Biochemist: What is the target, and where does the binder sit?

Structural biologist: It is a Clostridium SIS domain-containing protein, possibly just one domain of it. The site is an exposed strand edge flanked by helices and loops.

Biochemist: The target sequence is: MEIMKERDFYDVFELVEKADKNYVYGSGAVQKNAAKDLKRSMIFGNKLIYVIEGREETNIILDALSSKDIFFLLSLSGNNLFMNEFAQKLKEKDVKIISITQVGNNELASISDISLQFYTHPISVGENKTKLYSTTQFFLINQILLLKYLEYR

Our starting 70-residue minibinder is: MRRKGSRIYIIVILEYDGKTFQAIFRKDSDGRVRYREILREDDDGIVVVEDVPEELLELVERAREVIEEL

Predicted structure:
Amino acid sequence: MEIMKERDFYDVFELVEKADKNYVYGSGAVQKNAAKDLKRSMIFGNKLIYVIEGREETNIILDALSSKDIFFLLSLSGNNLFMNEFAQKLKEKDVKIISITQVGNNELASISDISLQFYTHPISVGENKTKLYSTTQFFLINQILLLKYLEYR
Amino acid sequence: MRRKGSRIYIIVILEYDGKTFQAIFRKDSDGRVRYREILREDDDGIVVVEDVPEELLELVERAREVIEEL
Repeated sequence: MEIMKERDFYDVFELVEKADKNYVYGSGAVQKNAAKDLKRSMIFGNKLIYVIEGREETNIILDALSSKDIFFLLSLSGNNLFMNEFAQKLKEKDVKIISITQVGNNELASISDISLQFYTHPISVGENKTKLYSTTQFFLINQILLLKYLEYR
Repeated sequence: MRRKGSRIYIIVILEYDGKTFQAIFRKDSDGRVRYREILREDDDGIVVVEDVPEELLELVERAREVIEEL
């Protein structure tokens, strides 16, 4: 009997590879920049991700979306009302959702098929304390996704 | 228990010996947070740490306890 060792993030990349189109949307200014960064990073893995820039574009794209598509949704708190209303509309169309938020039991994570979360504070020993980097961690997660995607494919 | 199809990965920054690391955890269906691996940055990107010092593993356990309390 062989038991295949489960690889972390492979569930993400099974969705990414199976999808007709991959999209990304960020709820605030930093999240929008991180969405563009995800697109740029994944080009190195030969994967195109379509950035949806603003709220008006989310309404327009809904008509074109189907269960063959996936959406990355970037939100710090995971409790932004507009973002979570959009996520609910995505679920109604069976669009797969991969969310990126801070750690916690937030509404966006509860709607998502996969939730990627980061803790907002570094943990250290002794006097070498680092300032809070919560907003930069979206970009760190993008780099981790690229590393894991290159390993997956 | 957990919702159908939901999967949660959690990333925590650790600082040890003047260096920055990224610990990867997974929250399983039983609600427990389990350590998976540690990453570090080098000049060209992010790599997996293969030989993890015991002191860094102690930070991992501290991180796991912190995120489980959230």

What holds them together?

Structural biologist: The binder's first strand pairs with the target's backbone, including S115, Q117 and Y119. Nonpolar binder side chains cover target L140, I144 and L147, while arginines meet an acidic patch around target D8. All structures and binding effects here are computed estimates that experiments would have to confirm.

Biochemist: In the binder, take R to E at position 3, I to L at 11 and R to Y at 36. Which binds more tightly, this design or its parent sequence?

Structural biologist: The parent sequence, by prediction. On the first strand, L11 keeps its backbone pairing but trades target I141 for F118 and L140. On the third, Y36 loses the salt bridge to target D8, while loop residue E3 makes no lasting contact. The binder shifts, and no single replacement can be blamed.

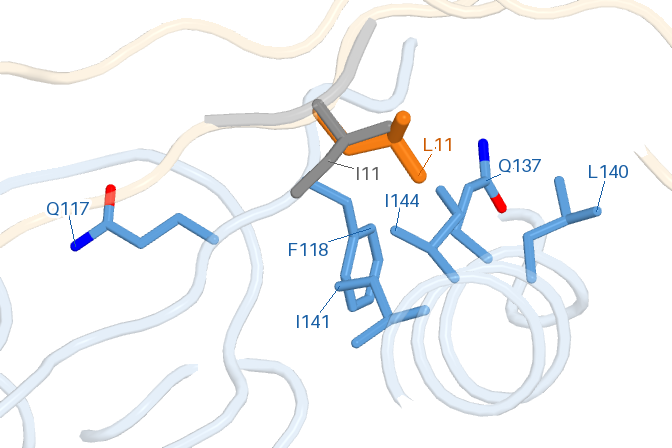
I to L at position 11, old side chain gray and new orange, with target residues including F118, L140, I141 and I144 in blue. The close-ups each come from a single predicted structure, whose polar contacts are dashed; the description keeps to bonds found in a majority of the models.

Biochemist: Is I to L at position 10 expected to increase affinity?

Structural biologist: No, a decrease is expected. This first-strand residue keeps target V103 and adds Q117, but binder L39 loses target L147. Isoleucine's particular shape may fit the strand better than that of its isomer.

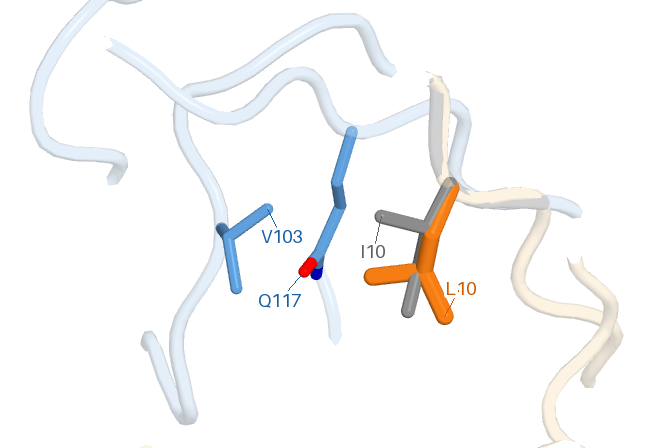
I to L at position 10, beside target V103 and Q117.

Biochemist: Does E to K at position 41 enhance affinity?

Structural biologist: Yes, predicted affinity is enhanced. Either third-strand residue only grazes target L140, so direct contacts don't explain it, though binder Q22 gains target I144. This design becomes the parent sequence.

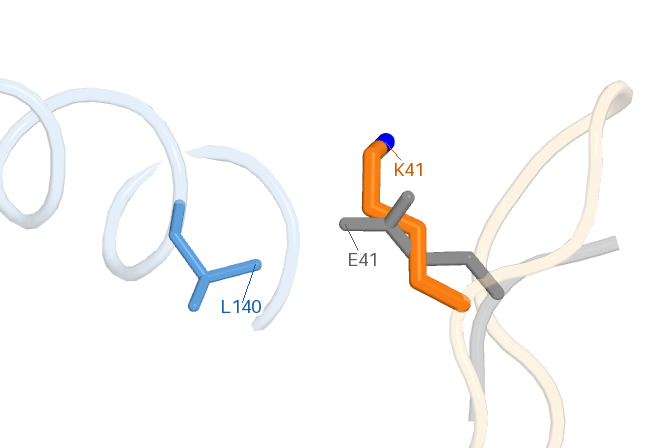
E to K at position 41, near target L140.

Biochemist: Tell me plainly whether I to L at position 8, R to Y at 36 and V to I at 48 help or harm.

Structural biologist: They harm predicted binding. Y36 exchanges the salt bridge to target D8 for backbone bonds with M4 and E6. L8 adds target S115, and fourth-strand I48 reaches target R7. The binder shifts, however, and its first strand gives up packing against target P122 and I123.

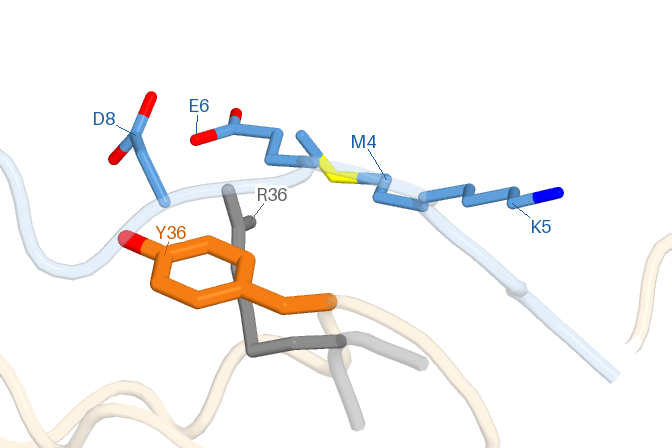
R to Y at position 36, with target M4, K5, E6 and D8.

Biochemist: Do I to V at position 11 and V to P at 12 do anything to binding?

Structural biologist: Yes, they greatly weaken it in the model. V11 loses target I144 and the backbone bond to Y119, while P12 only skims target Y119 and I123. Proline lacks an amide hydrogen and may distort the pairing strand, though the smaller valine could contribute.

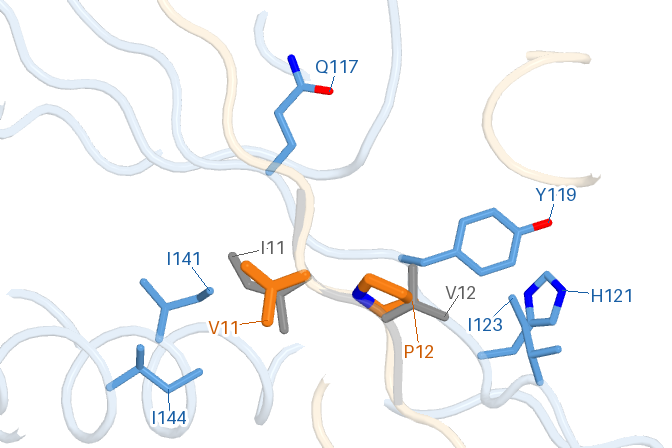
I to V at position 11 and V to P at 12, with target Q117, Y119, I123 and I144.

Biochemist: Compare R to V at position 7 with the parent sequence. Which binds more tightly?

Structural biologist: Neither; the predictions look equivalent. On the first strand, V7 keeps the backbone bond to target S115, adds one to D113 and touches I114. Arginine's side chain seems dispensable here.

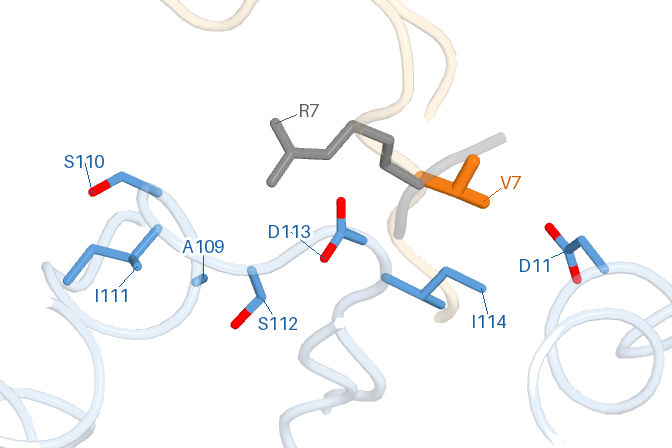
R to V at position 7, near target D11, D113 and I114.

Biochemist: Should R to W at position 7, I to A at 10 and K to M at 27 increase affinity?

Structural biologist: No, a large decrease is expected. In the parent sequence, R7 pairs with target S115, I10 covers target V103, and second-strand K27 brushes target N105. This design cannot be placed reliably, so its contacts are unknown.

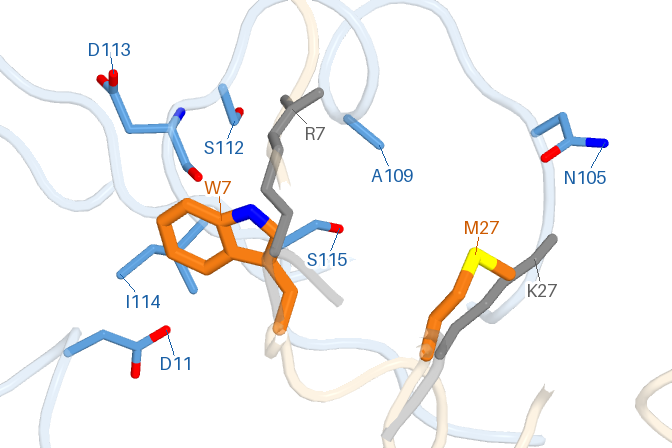
R to W at position 7 and K to M at 27, overlaid on the parent sequence's pose near target N105 and S115.

Biochemist: Does a design with S to N at position 6, E to A at 15 and E to W at 37 show enhanced affinity?

Structural biologist: No, predicted affinity is greatly diminished. Loop residue N6 gains hydrogen bonds to target A109 and S112. But first-strand A15 loses glutamate's bonds to target I123, K131 and Y133, and third-strand W37 swaps a salt bridge with target K148 for packing. The polar losses may outweigh the gains.

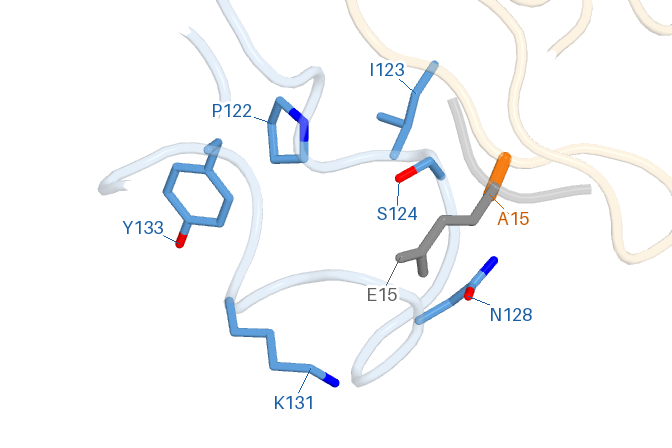
E to A at position 15, with target I123, S124, K131 and Y133.

Biochemist: Do I to P at position 8 and R to H at 36 help or harm?

Structural biologist: They harm predicted binding severely. I8 normally rests against target Q117 and R36 pairs with target D8, but this design has no dependable placement. Proline in the pairing strand is a plausible cause, though it is not isolated.

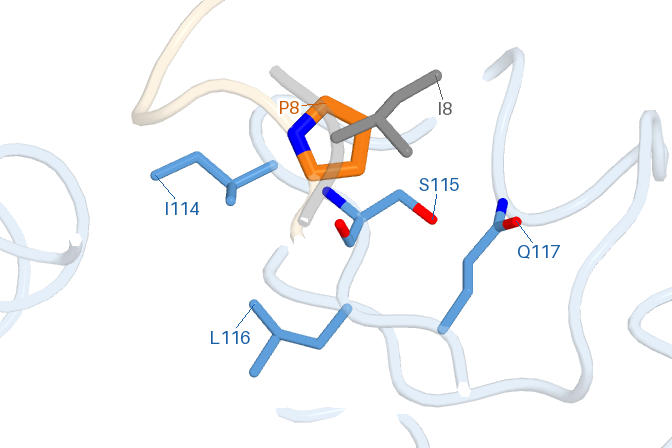
I to P at position 8, overlaid on the parent sequence's pose beside target I114 through Q117.

Biochemist: Do R to K at position 36 and R to L at 62 affect binding at all?

Structural biologist: Yes, they are predicted to weaken it greatly. K36 preserves the salt bridge to target D8. In the binder's helix, L62 loses arginine's packing against target I123 and its hydrogen bond to S124. That casts suspicion on leucine without proving it responsible.

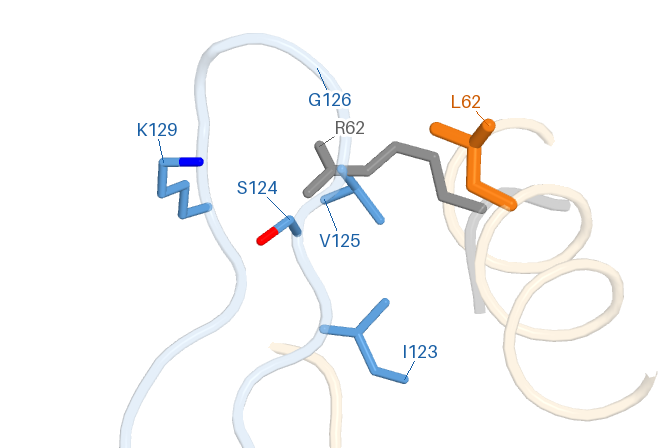
R to L at position 62, near target I123, S124 and V125.

Biochemist: Which binds more tightly, the parent sequence or a design with Y to N at position 9 and R to L at 26?

Structural biologist: The parent sequence, by a wide predicted margin. First-strand Y9 nestles among target D8, F9, D11, I114 and L116, and second-strand R26 forms salt bridges with target E6 and D8. No reliable arrangement emerges without them, perhaps because both ring and charge are gone.

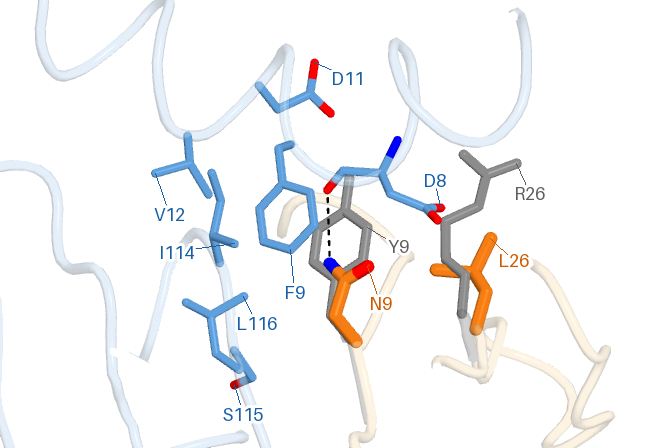
Y to N at position 9 and R to L at 26, with target D8, F9, D11 and L116.

Biochemist: Are R to Y at position 7 and R to M at 62 expected to raise affinity?

Structural biologist: No, a large drop is expected. Y7 keeps its pairing with target S115 and adds a hydrogen bond to E6, but M62 lets go of target I123 and S124. A nonpolar side chain may suit position 62 poorly.

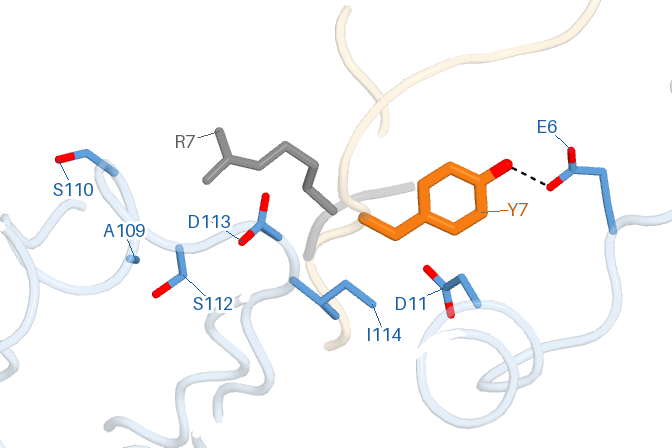
R to Y at position 7, near target E6, D11 and I114.

Biochemist: Do R to L at position 7 and L to Q at 14 enhance affinity?

Structural biologist: No, computed affinity is diminished. L7 adds packing against target D11 and I114, but first-strand Q14 loses leucine's contact with target I123, and the binder shifts. A polar amide may substitute poorly for that nonpolar contact.

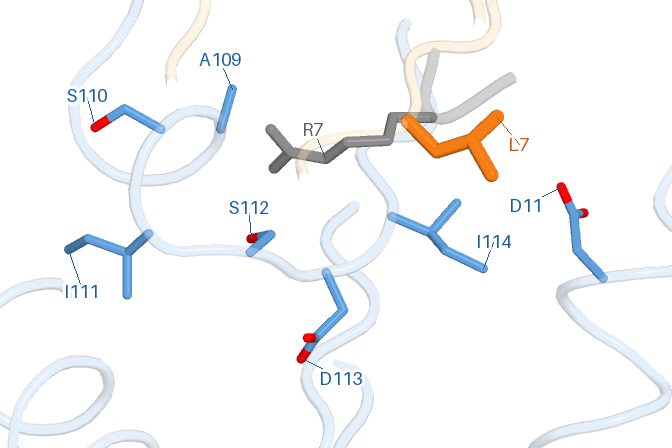
R to L at position 7, beside target D11, D113 and I114.

Biochemist: Plainly, do R to S at position 7 and I to S at 46 help or harm?

Structural biologist: They do great harm to modelled binding. S7 gains hydrogen bonds to target D11 and D113. On the fourth strand, S46 scarcely reaches target Q143 and L147, which isoleucine covers. Serine is probably too small and polar for that helix face.

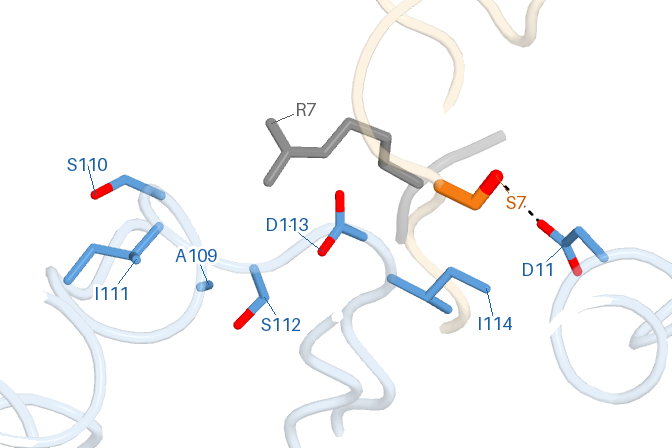
R to S at position 7, with target D11, D113 and I114.

Biochemist: Do K to E at position 27 and A to Y at 63 do anything?

Structural biologist: Not really, the pair is predicted to be neutral. E27 loses a marginal contact with target N105, and helix position 63 goes from grazing target I123 to leaning on Y119. Binder I13 loses its backbone bond to target I123 without evident net cost.

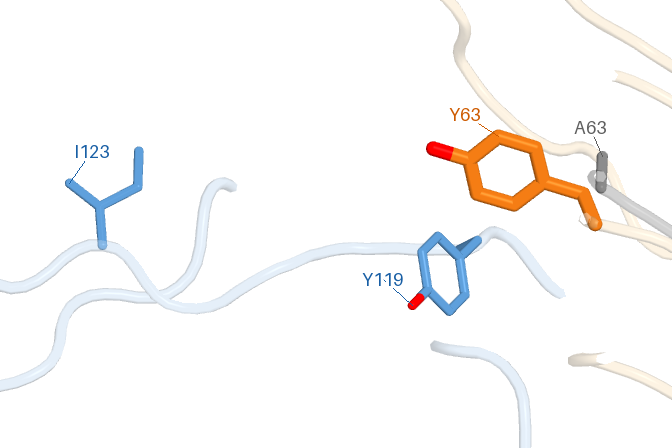
A to Y at position 63, with target Y119 and I123.

Biochemist: Compare A to L at position 63 plus V to A at 66 with the parent sequence. Which is tighter?

Structural biologist: The parent sequence is predicted to be far tighter. Neither new helix residue holds a target contact, whereas V66 covers target Y119 and I123. The binder shifts; lost valine packing, added leucine bulk or both could be responsible.

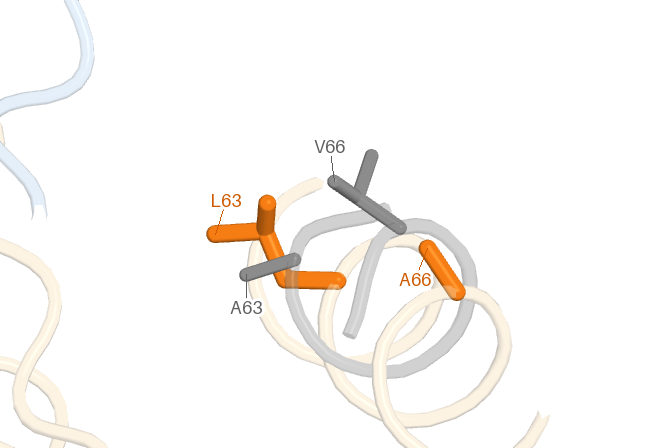
V to A at position 66 and A to L at 63, with the old binder overlaid on the new pose.

Biochemist: Are R to E at position 62 and I to V at 67 expected to increase affinity?

Structural biologist: Yes, an increase is expected. Position 62 leaves target I123 and S124 for H121, while V67, also in the helix, keeps target Y119 but releases V103. Binder I13 now pairs with target Y119 and H121 instead of I123. That pairing also appears in the previous design, so it cannot alone explain the gain. Both replacements join the parent sequence.

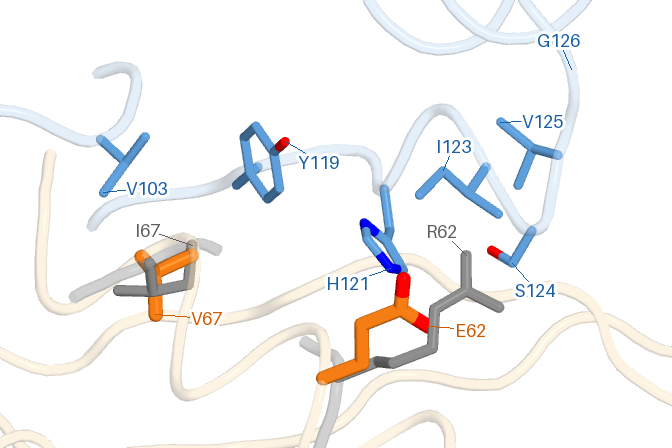
R to E at position 62 and I to V at 67, with target V103, Y119, H121 and I123.

Biochemist: Do I to V at position 10, I to M at 13 and L to E at 70 enhance affinity?

Structural biologist: No, it is sharply diminished in the prediction. V10 hardly reaches target V103. M13 loses the backbone bonds to target Y119 and H121 and most of its packing, although terminal E70 adds a hydrogen bond to target Y119. A loosened first strand seems the likeliest explanation.

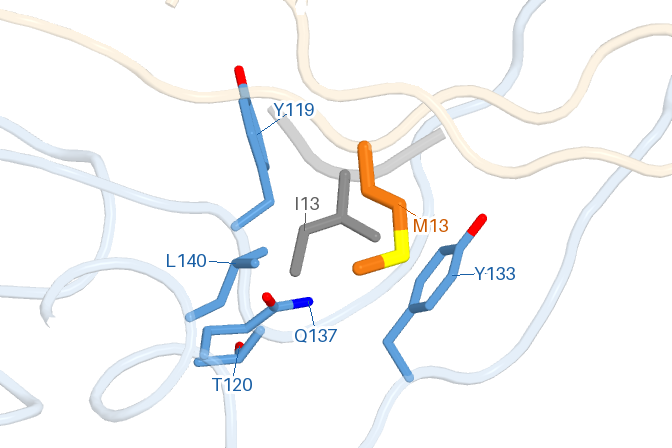
I to M at position 13, with target Y119, T120, Y133, Q137 and L140.

Biochemist: Do Q to M at position 22, Y to L at 35 and R to L at 36 help or harm?

Structural biologist: They help predicted binding, and all are kept. Second-strand M22 covers target L140 and I144 as glutamine does, but with a nonpolar side chain. Third-strand L35 newly engages target M1 and I3, while L36 touches target D8 without the salt bridge. Extra nonpolar burial may explain the gain, but no replacement is isolated.

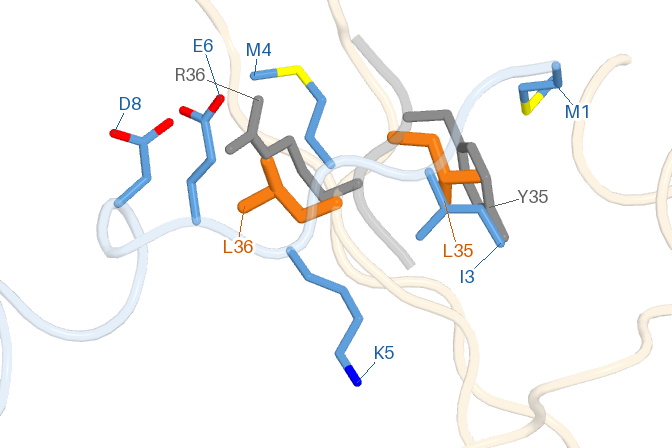
R to L at position 36 and Y to L at 35, with target M1, I3 and D8.

Biochemist: Which design is best overall?

Structural biologist: That one, carrying M22, L35, L36, K41, E62 and V67. It is predicted to bind far better than the start, with a confidently modelled interface.

Its sequence is: MRRKGSRIYIIVILEYDGKTFMAIFRKDSDGRVRLLEILRKDDDGIVVVEDVPEELLELVEEAREVVEEL

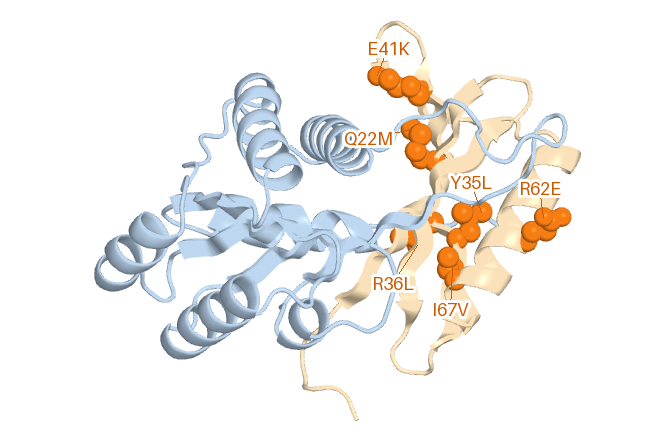
The whole final complex, target pale blue and binder pale orange, with side chains that differ from the start as orange spheres.

Biochemist: So what does this target want from a binder?

Structural biologist: The predictions favor an unbroken binder strand, with positions 7, 9, 11 and 13 pairing along target D113 to H121. They favor aromatic Y9, isoleucines at 10, 11 and 13, and nonpolar residues at 8, 12 and 14, while position 7 tolerates valine.

Around that strand, they favor nonpolar binder M22, L39 and I46 against the target helix bearing L140, I144 and L147, binder V66 against target Y119, and binder L35 against the target's N-terminus. Binder R26 and E37 supply salt bridges to target D8 and K148. Keeping binder E15 looks prudent, and lysine beats glutamate at 41.

They argue against leucine at 10 and, less certainly because those replacements come in groups, against first-strand prolines, smaller side chains at 9, 46 or 66, and nonpolar residues at 62.